Client: The target is a Peptidase A2 domain-containing protein: MKFAYKKIPIFPHSSYLGISVLRPIIPAIISYGGNSLKYDVLIDSGADFCILPAEIGEYLGIDIKSRTKQEFGGIQEQGKTRAVAYMHEVILNIGGYDYKTTVGFSYDIAKMGYGILGQKGFFNLFKIQFDYRKGEVELKEKPEVN

The starting minibinder is: NHRIRQVKAELRNIAELQERASAWYIAVYRSYKAGEDSLDELEDAWEIYKDRMRYFSELAEEFRRRLAELEAQ

Consultant: Every structure and binding effect here is computed, not measured.

Client: Binder Leu17 rests against target Met112. Will the target be bound less tightly after L17R?

Consultant: Yes, far less tightly, by prediction. No reliable binding pose emerges, possibly because charged arginine suits that hydrophobic contact poorly.

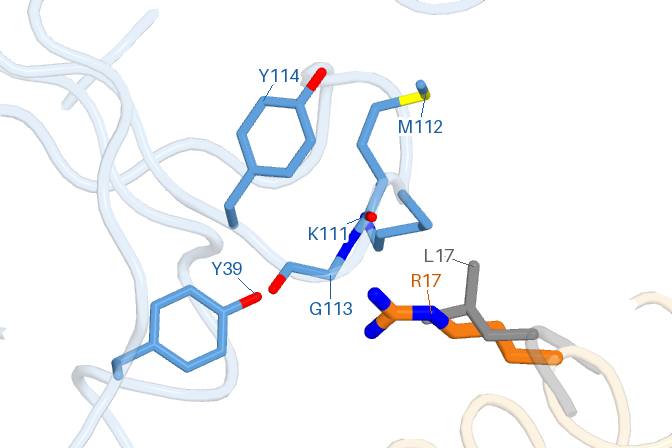
L17R overlaid on the starting pose near target Met112, with the old side chain gray, the new orange and target residues blue. Each close-up shows one of several predicted models, with close polar atoms joined by dashes; the text counts only contacts that most of the models share.

Client: What affinity change is expected for L59Y, E62V and F63L together?

Consultant: All three original residues touch target Leu37. Leu59 also meets target Tyr39, Glu62 hydrogen-bonds to target Tyr59, and Phe63 contacts that tyrosine and target Ile56. A large decrease is predicted. The new tyrosine reaches target Tyr39 and Ile56, but Val62 only grazes the target and Leu63 has no stable contact, probably leaving this hydrophobic patch poorly covered.

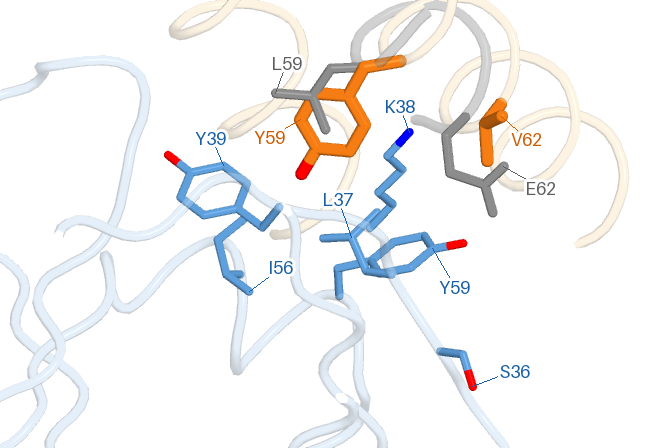
L59Y and E62V beside target Leu37, Tyr39, Ile56 and Tyr59.

Client: Binder Ala45 grazes target Ile19, while Leu59 and Glu62 cover that same patch. True or false: A45E, L59E and E62K would boost affinity.

Consultant: False; predicted affinity drops sharply, with no dependable pose. Burying glutamate at binder position 59 may be costly, though its effect isn't isolated.

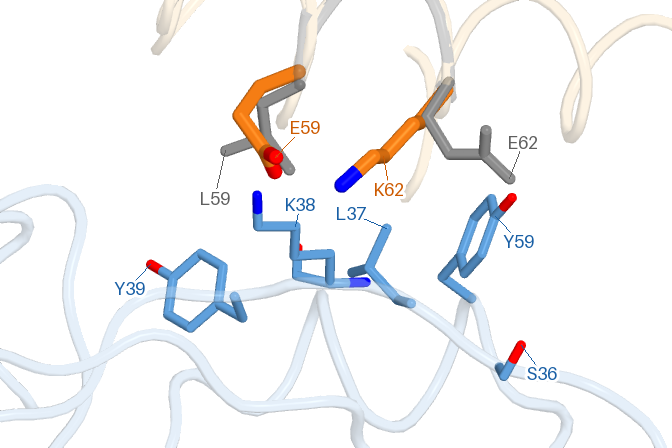
E62K and L59E overlaid on the baseline pose near target Leu37, Tyr39 and Tyr59.

Client: With Q6D, W24Y and Y55R, is binding tightened or loosened?

Consultant: Binder Gln6 touches target Glu58. Trp24 lies against target Pro9, Phe11 and Ile19, hydrogen-bonding to the backbone of Ile10 and Ile19, while binder Tyr55 bonds to the target backbone at Asp40 and Gly113. Binding is predicted to loosen greatly. The candidate cannot be placed confidently, plausibly because both aromatic anchors change at once.

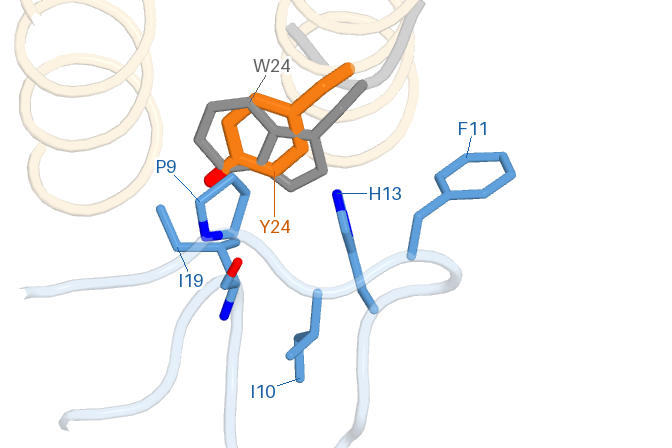
W24Y overlaid on the baseline pose near target Pro9, Phe11 and Ile19.

Client: Rate N13H, R52Q and Y55R together: helps, hurts or neutral?

Consultant: Binder Asn13 touches target Lys111. Arg52 meets target Pro9 and forms a salt bridge with Asp40, the target residue Tyr55 leans on. The set hurts predicted binding badly, leaving no convincing pose. Y55R recurs, so losing the tyrosine's backbone bonds is one suspect.

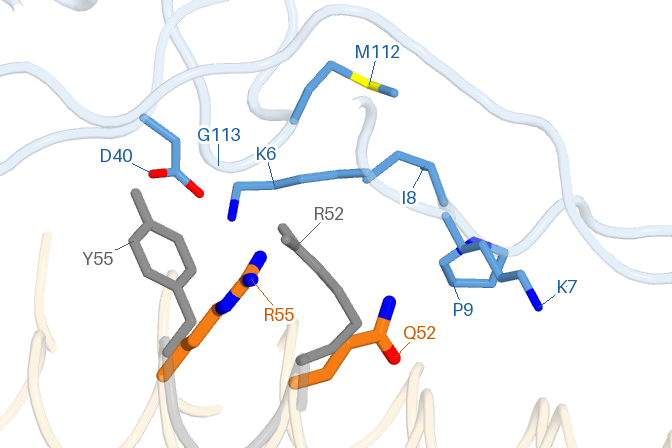
Y55R and R52Q overlaid on the baseline pose near target Pro9, Asp40 and Gly113.

Client: Binder loop residue Asp37 hydrogen-bonds to target His13; Leu59 and Glu62 still sit against target Leu37. Evaluate the effect of D37V, L59M and E62H.

Consultant: Predicted affinity increases, making this the baseline. Val37 brushes target Ile19, Met59 contacts target Tyr39, and His62 lies against target Leu37 and Tyr59. Elsewhere, binder Arg20 loses a backbone bond, but His2 gains hydrogen bonds to target Glu58 and Tyr107, and binder Arg3 forms a salt bridge with that glutamate. These distant gains may contribute; no single substitution can take the credit.

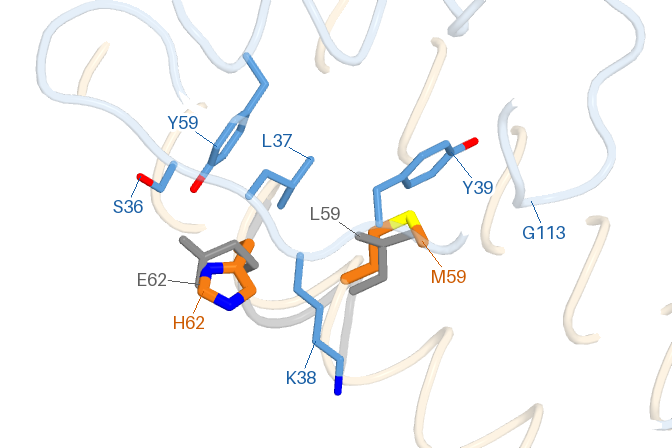
E62H and L59M beside target Leu37, Tyr39 and Tyr59.

Client: Binder Arg66 leans on target Tyr59 and hydrogen-bonds to its backbone. Will binding be less tight after R66M?

Consultant: Yes, less tight in the prediction. Methionine keeps the packing but cannot donate that hydrogen bond, a likely cost. Binder Arg3 also loses its salt bridge.

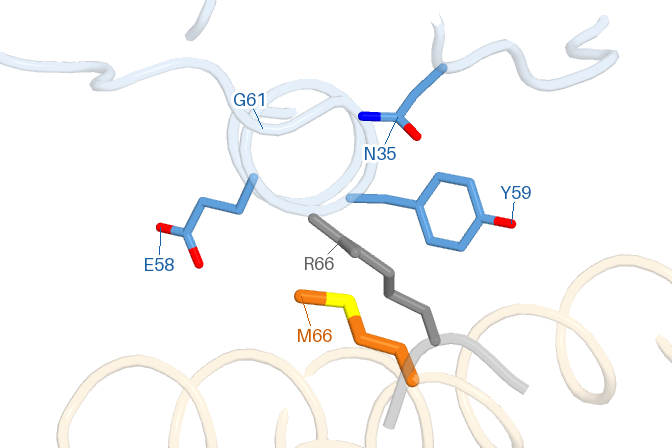
R66M beside target Glu58 and Tyr59.

Client: Binder His62 touches target Leu37 and Tyr59. What is the expected affinity change for H62Q?

Consultant: An increase is predicted, and this becomes the baseline. Gln62 keeps both contacts and adds target Lys38, hydrogen-bonding to its backbone. The flexible, neutral amide probably reaches a partner that the ring could not.

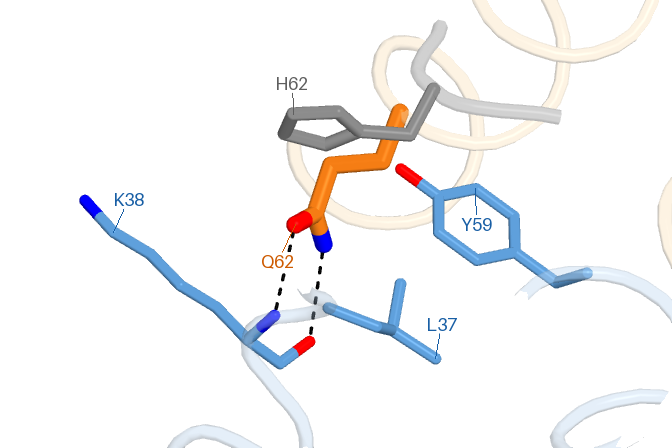
H62Q beside target Leu37, Lys38 and Tyr59.

Client: True or false: R3K, L17E and R52E would boost affinity.

Consultant: Besides its salt bridge, binder Arg3 touches target Gly61 and bonds to the backbone of target Glu58 and Ile62. Leu17 and Arg52 contact target Met112 and Pro9, respectively. False; computed affinity goes down. Lys3 holds no lasting contact and Glu17 only skims Met112. Those losses seem to outweigh Glu52 keeping Pro9 and gaining a hydrogen bond to target Tyr114.

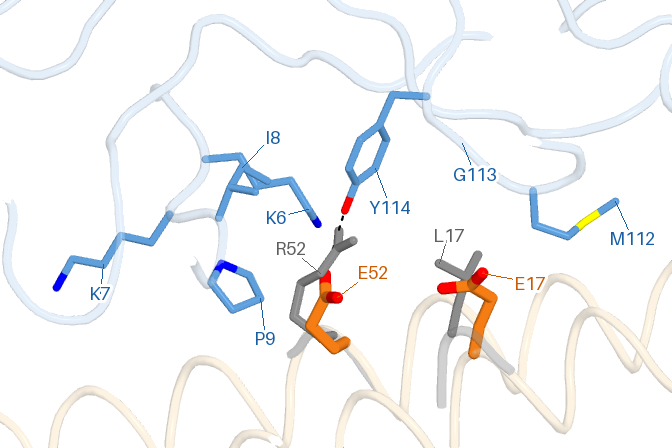
R52E and L17E beside target Pro9, Met112 and Tyr114.

Client: Binder Arg3 holds that network, while Glu41 and Asp44 scarcely reach target Ile19 and Lys7. With R3A, E41F and D44S, is binding tightened or loosened?

Consultant: Greatly loosened, by the look of the prediction, with no trustworthy pose. Removing arginine is a likely cause, though the other substitutions may contribute.

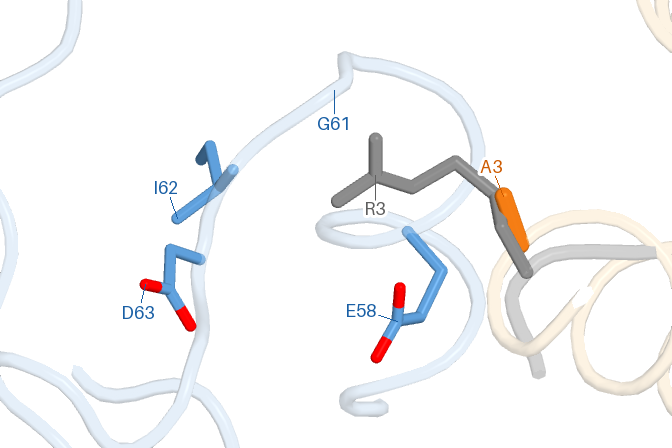
R3A overlaid on the baseline pose near target Glu58, Gly61 and Ile62.

Client: Binder Ile48 sits against target Lys7 and Pro9. Does I48V help, hurt or leave things neutral?

Consultant: Neutral, as modelled, so the baseline stands. Valine keeps both contacts, suggesting that the extra carbon is dispensable.

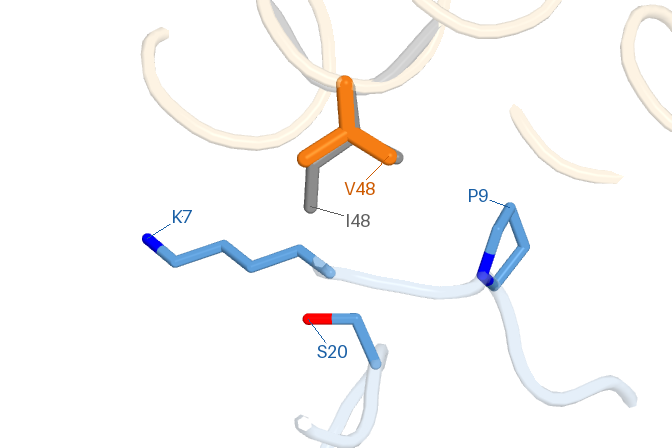
I48V beside target Lys7 and Pro9.

Client: Evaluate R3Q, which replaces the arginine paired with target Glu58.

Consultant: Predicted affinity decreases. Gln3 merely brushes target Glu58 and Gly61, apparently lacking the charge and reach to maintain the network.

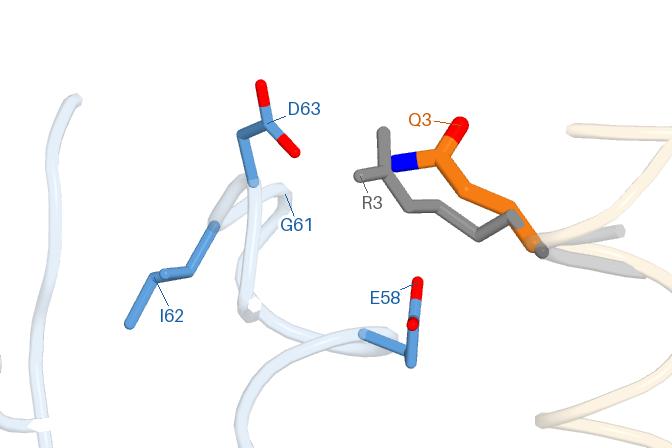
R3Q beside target Glu58, Gly61 and Ile62.

Client: Binder Ala23 hardly touches target Phe11. Will the target be bound less tightly after A23W?

Consultant: No, about equally tightly by prediction, and alanine stays. Tryptophan finds no consistent contact, so its bulk seems to add nothing.

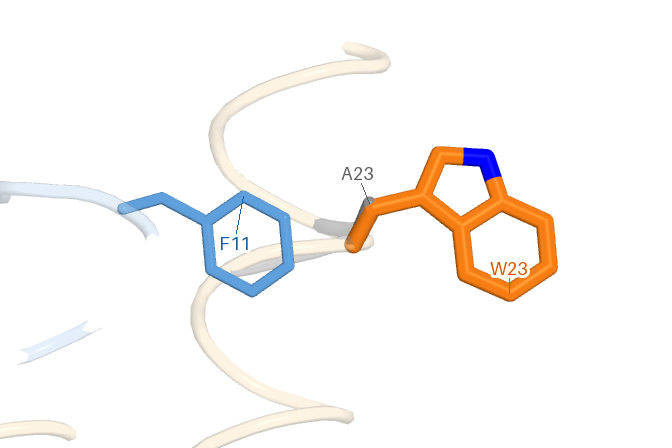
A23W beside target Phe11.

Client: Binder Val28 contacts target Ile19. What affinity change is expected for V28I?

Consultant: None to speak of is predicted, so valine stays. Ile28 adds contact with target His13, but binder Trp24 and Ser31 each lose a hydrogen bond, perhaps cancelling the gain.

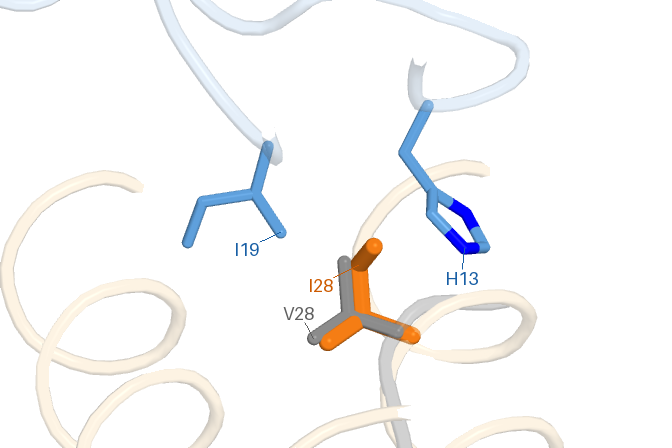
V28I beside target His13 and Ile19.

Client: Binder Arg52 rests on target Pro9. True or false: R52M would boost affinity.

Consultant: False; computed affinity stays about level, and the baseline holds. Methionine also rests on Pro9, suggesting that packing matters more than charge here.

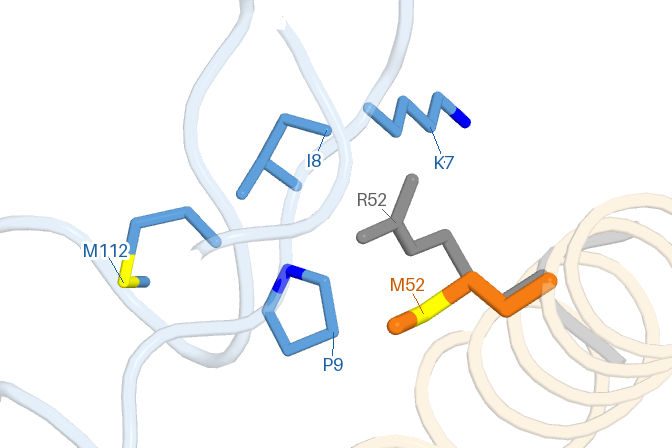
R52M beside target Lys7 and Pro9.

Client: Binder Arg3, Trp24 and Tyr55 all hydrogen-bond to the target backbone. Do R3V, W24Y and Y55R tighten or loosen binding?

Consultant: They are predicted to loosen it severely. No credible pose remains, probably because three separate attachment points are disturbed together.

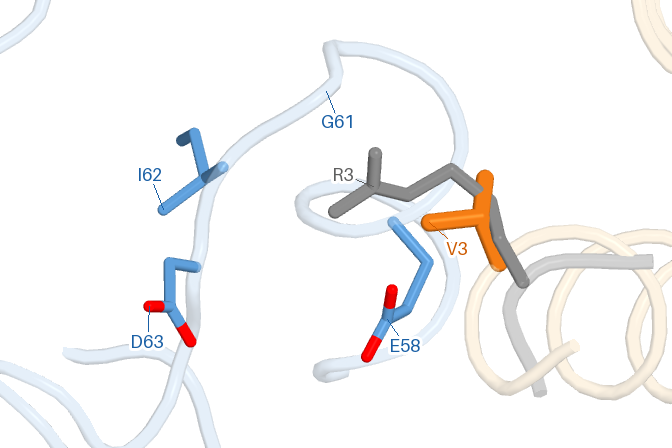
R3V overlaid on the baseline pose near target Glu58 and Ile62.

Client: Rate R3N, at the arginine that grips target Glu58 and Ile62: helps, hurts or neutral?

Consultant: It hurts predicted binding greatly. Asn3 makes no sustained contact. Being neutral and even shorter than glutamine, it presumably cannot span the gap.

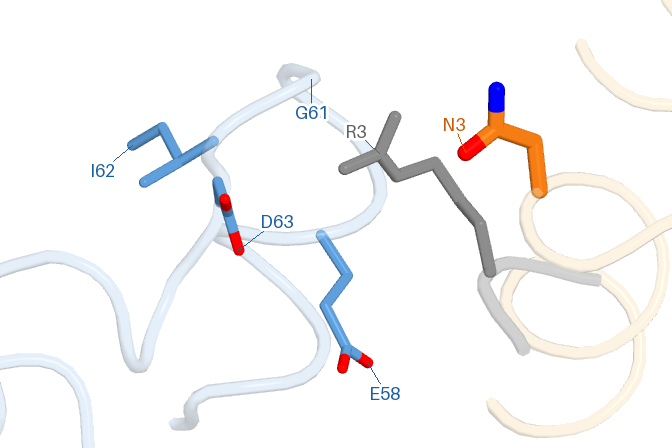
R3N beside target Glu58, Gly61 and Ile62.

Client: Which candidate is best overall?

Consultant: The one carrying D37V, L59M and E62Q relative to the start, with far better predicted binding: NHRIRQVKAELRNIAELQERASAWYIAVYRSYKAGEVSLDELEDAWEIYKDRMRYFSEMAEQFRRRLAELEAQ

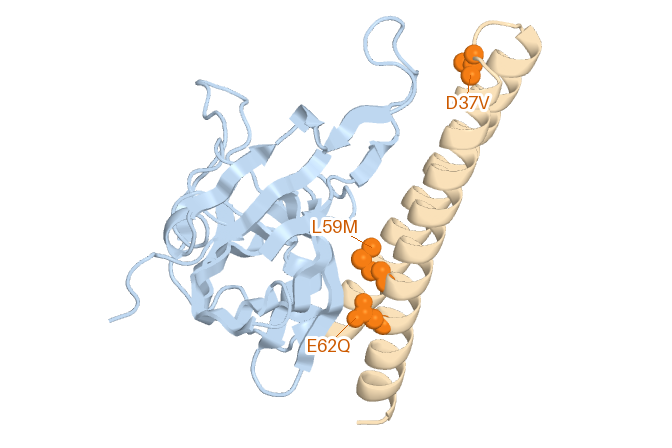
The final complex, with the target pale blue, the binder pale orange and side chains that differ from the start as orange spheres.

Client: What does this target want from a binder?

Consultant: The predictions favor long side chains that hydrogen-bond to its exposed backbone: Arg3 at target Glu58 and Ile62, Gln62 at target Lys38, and Arg66 at target Tyr59. They also favor hydrophobic Leu17 against target Met112. Single substitutions support each of these.

Binder Trp24 and Tyr55 appear to supply aromatic packing plus backbone bonds, while Met59 and Phe63 cover the hydrophobic patch around target Leu37 and Tyr39, though that evidence comes from combined substitutions. Binder positions 23, 28, 48 and 52 tolerate the hydrophobic replacements tried, without predicted gain.

The predictions argue against shortening or neutralizing Arg3, removing Arg66's hydrogen bond and, more tentatively, putting charges on hydrophobic contacts or replacing the aromatic anchors.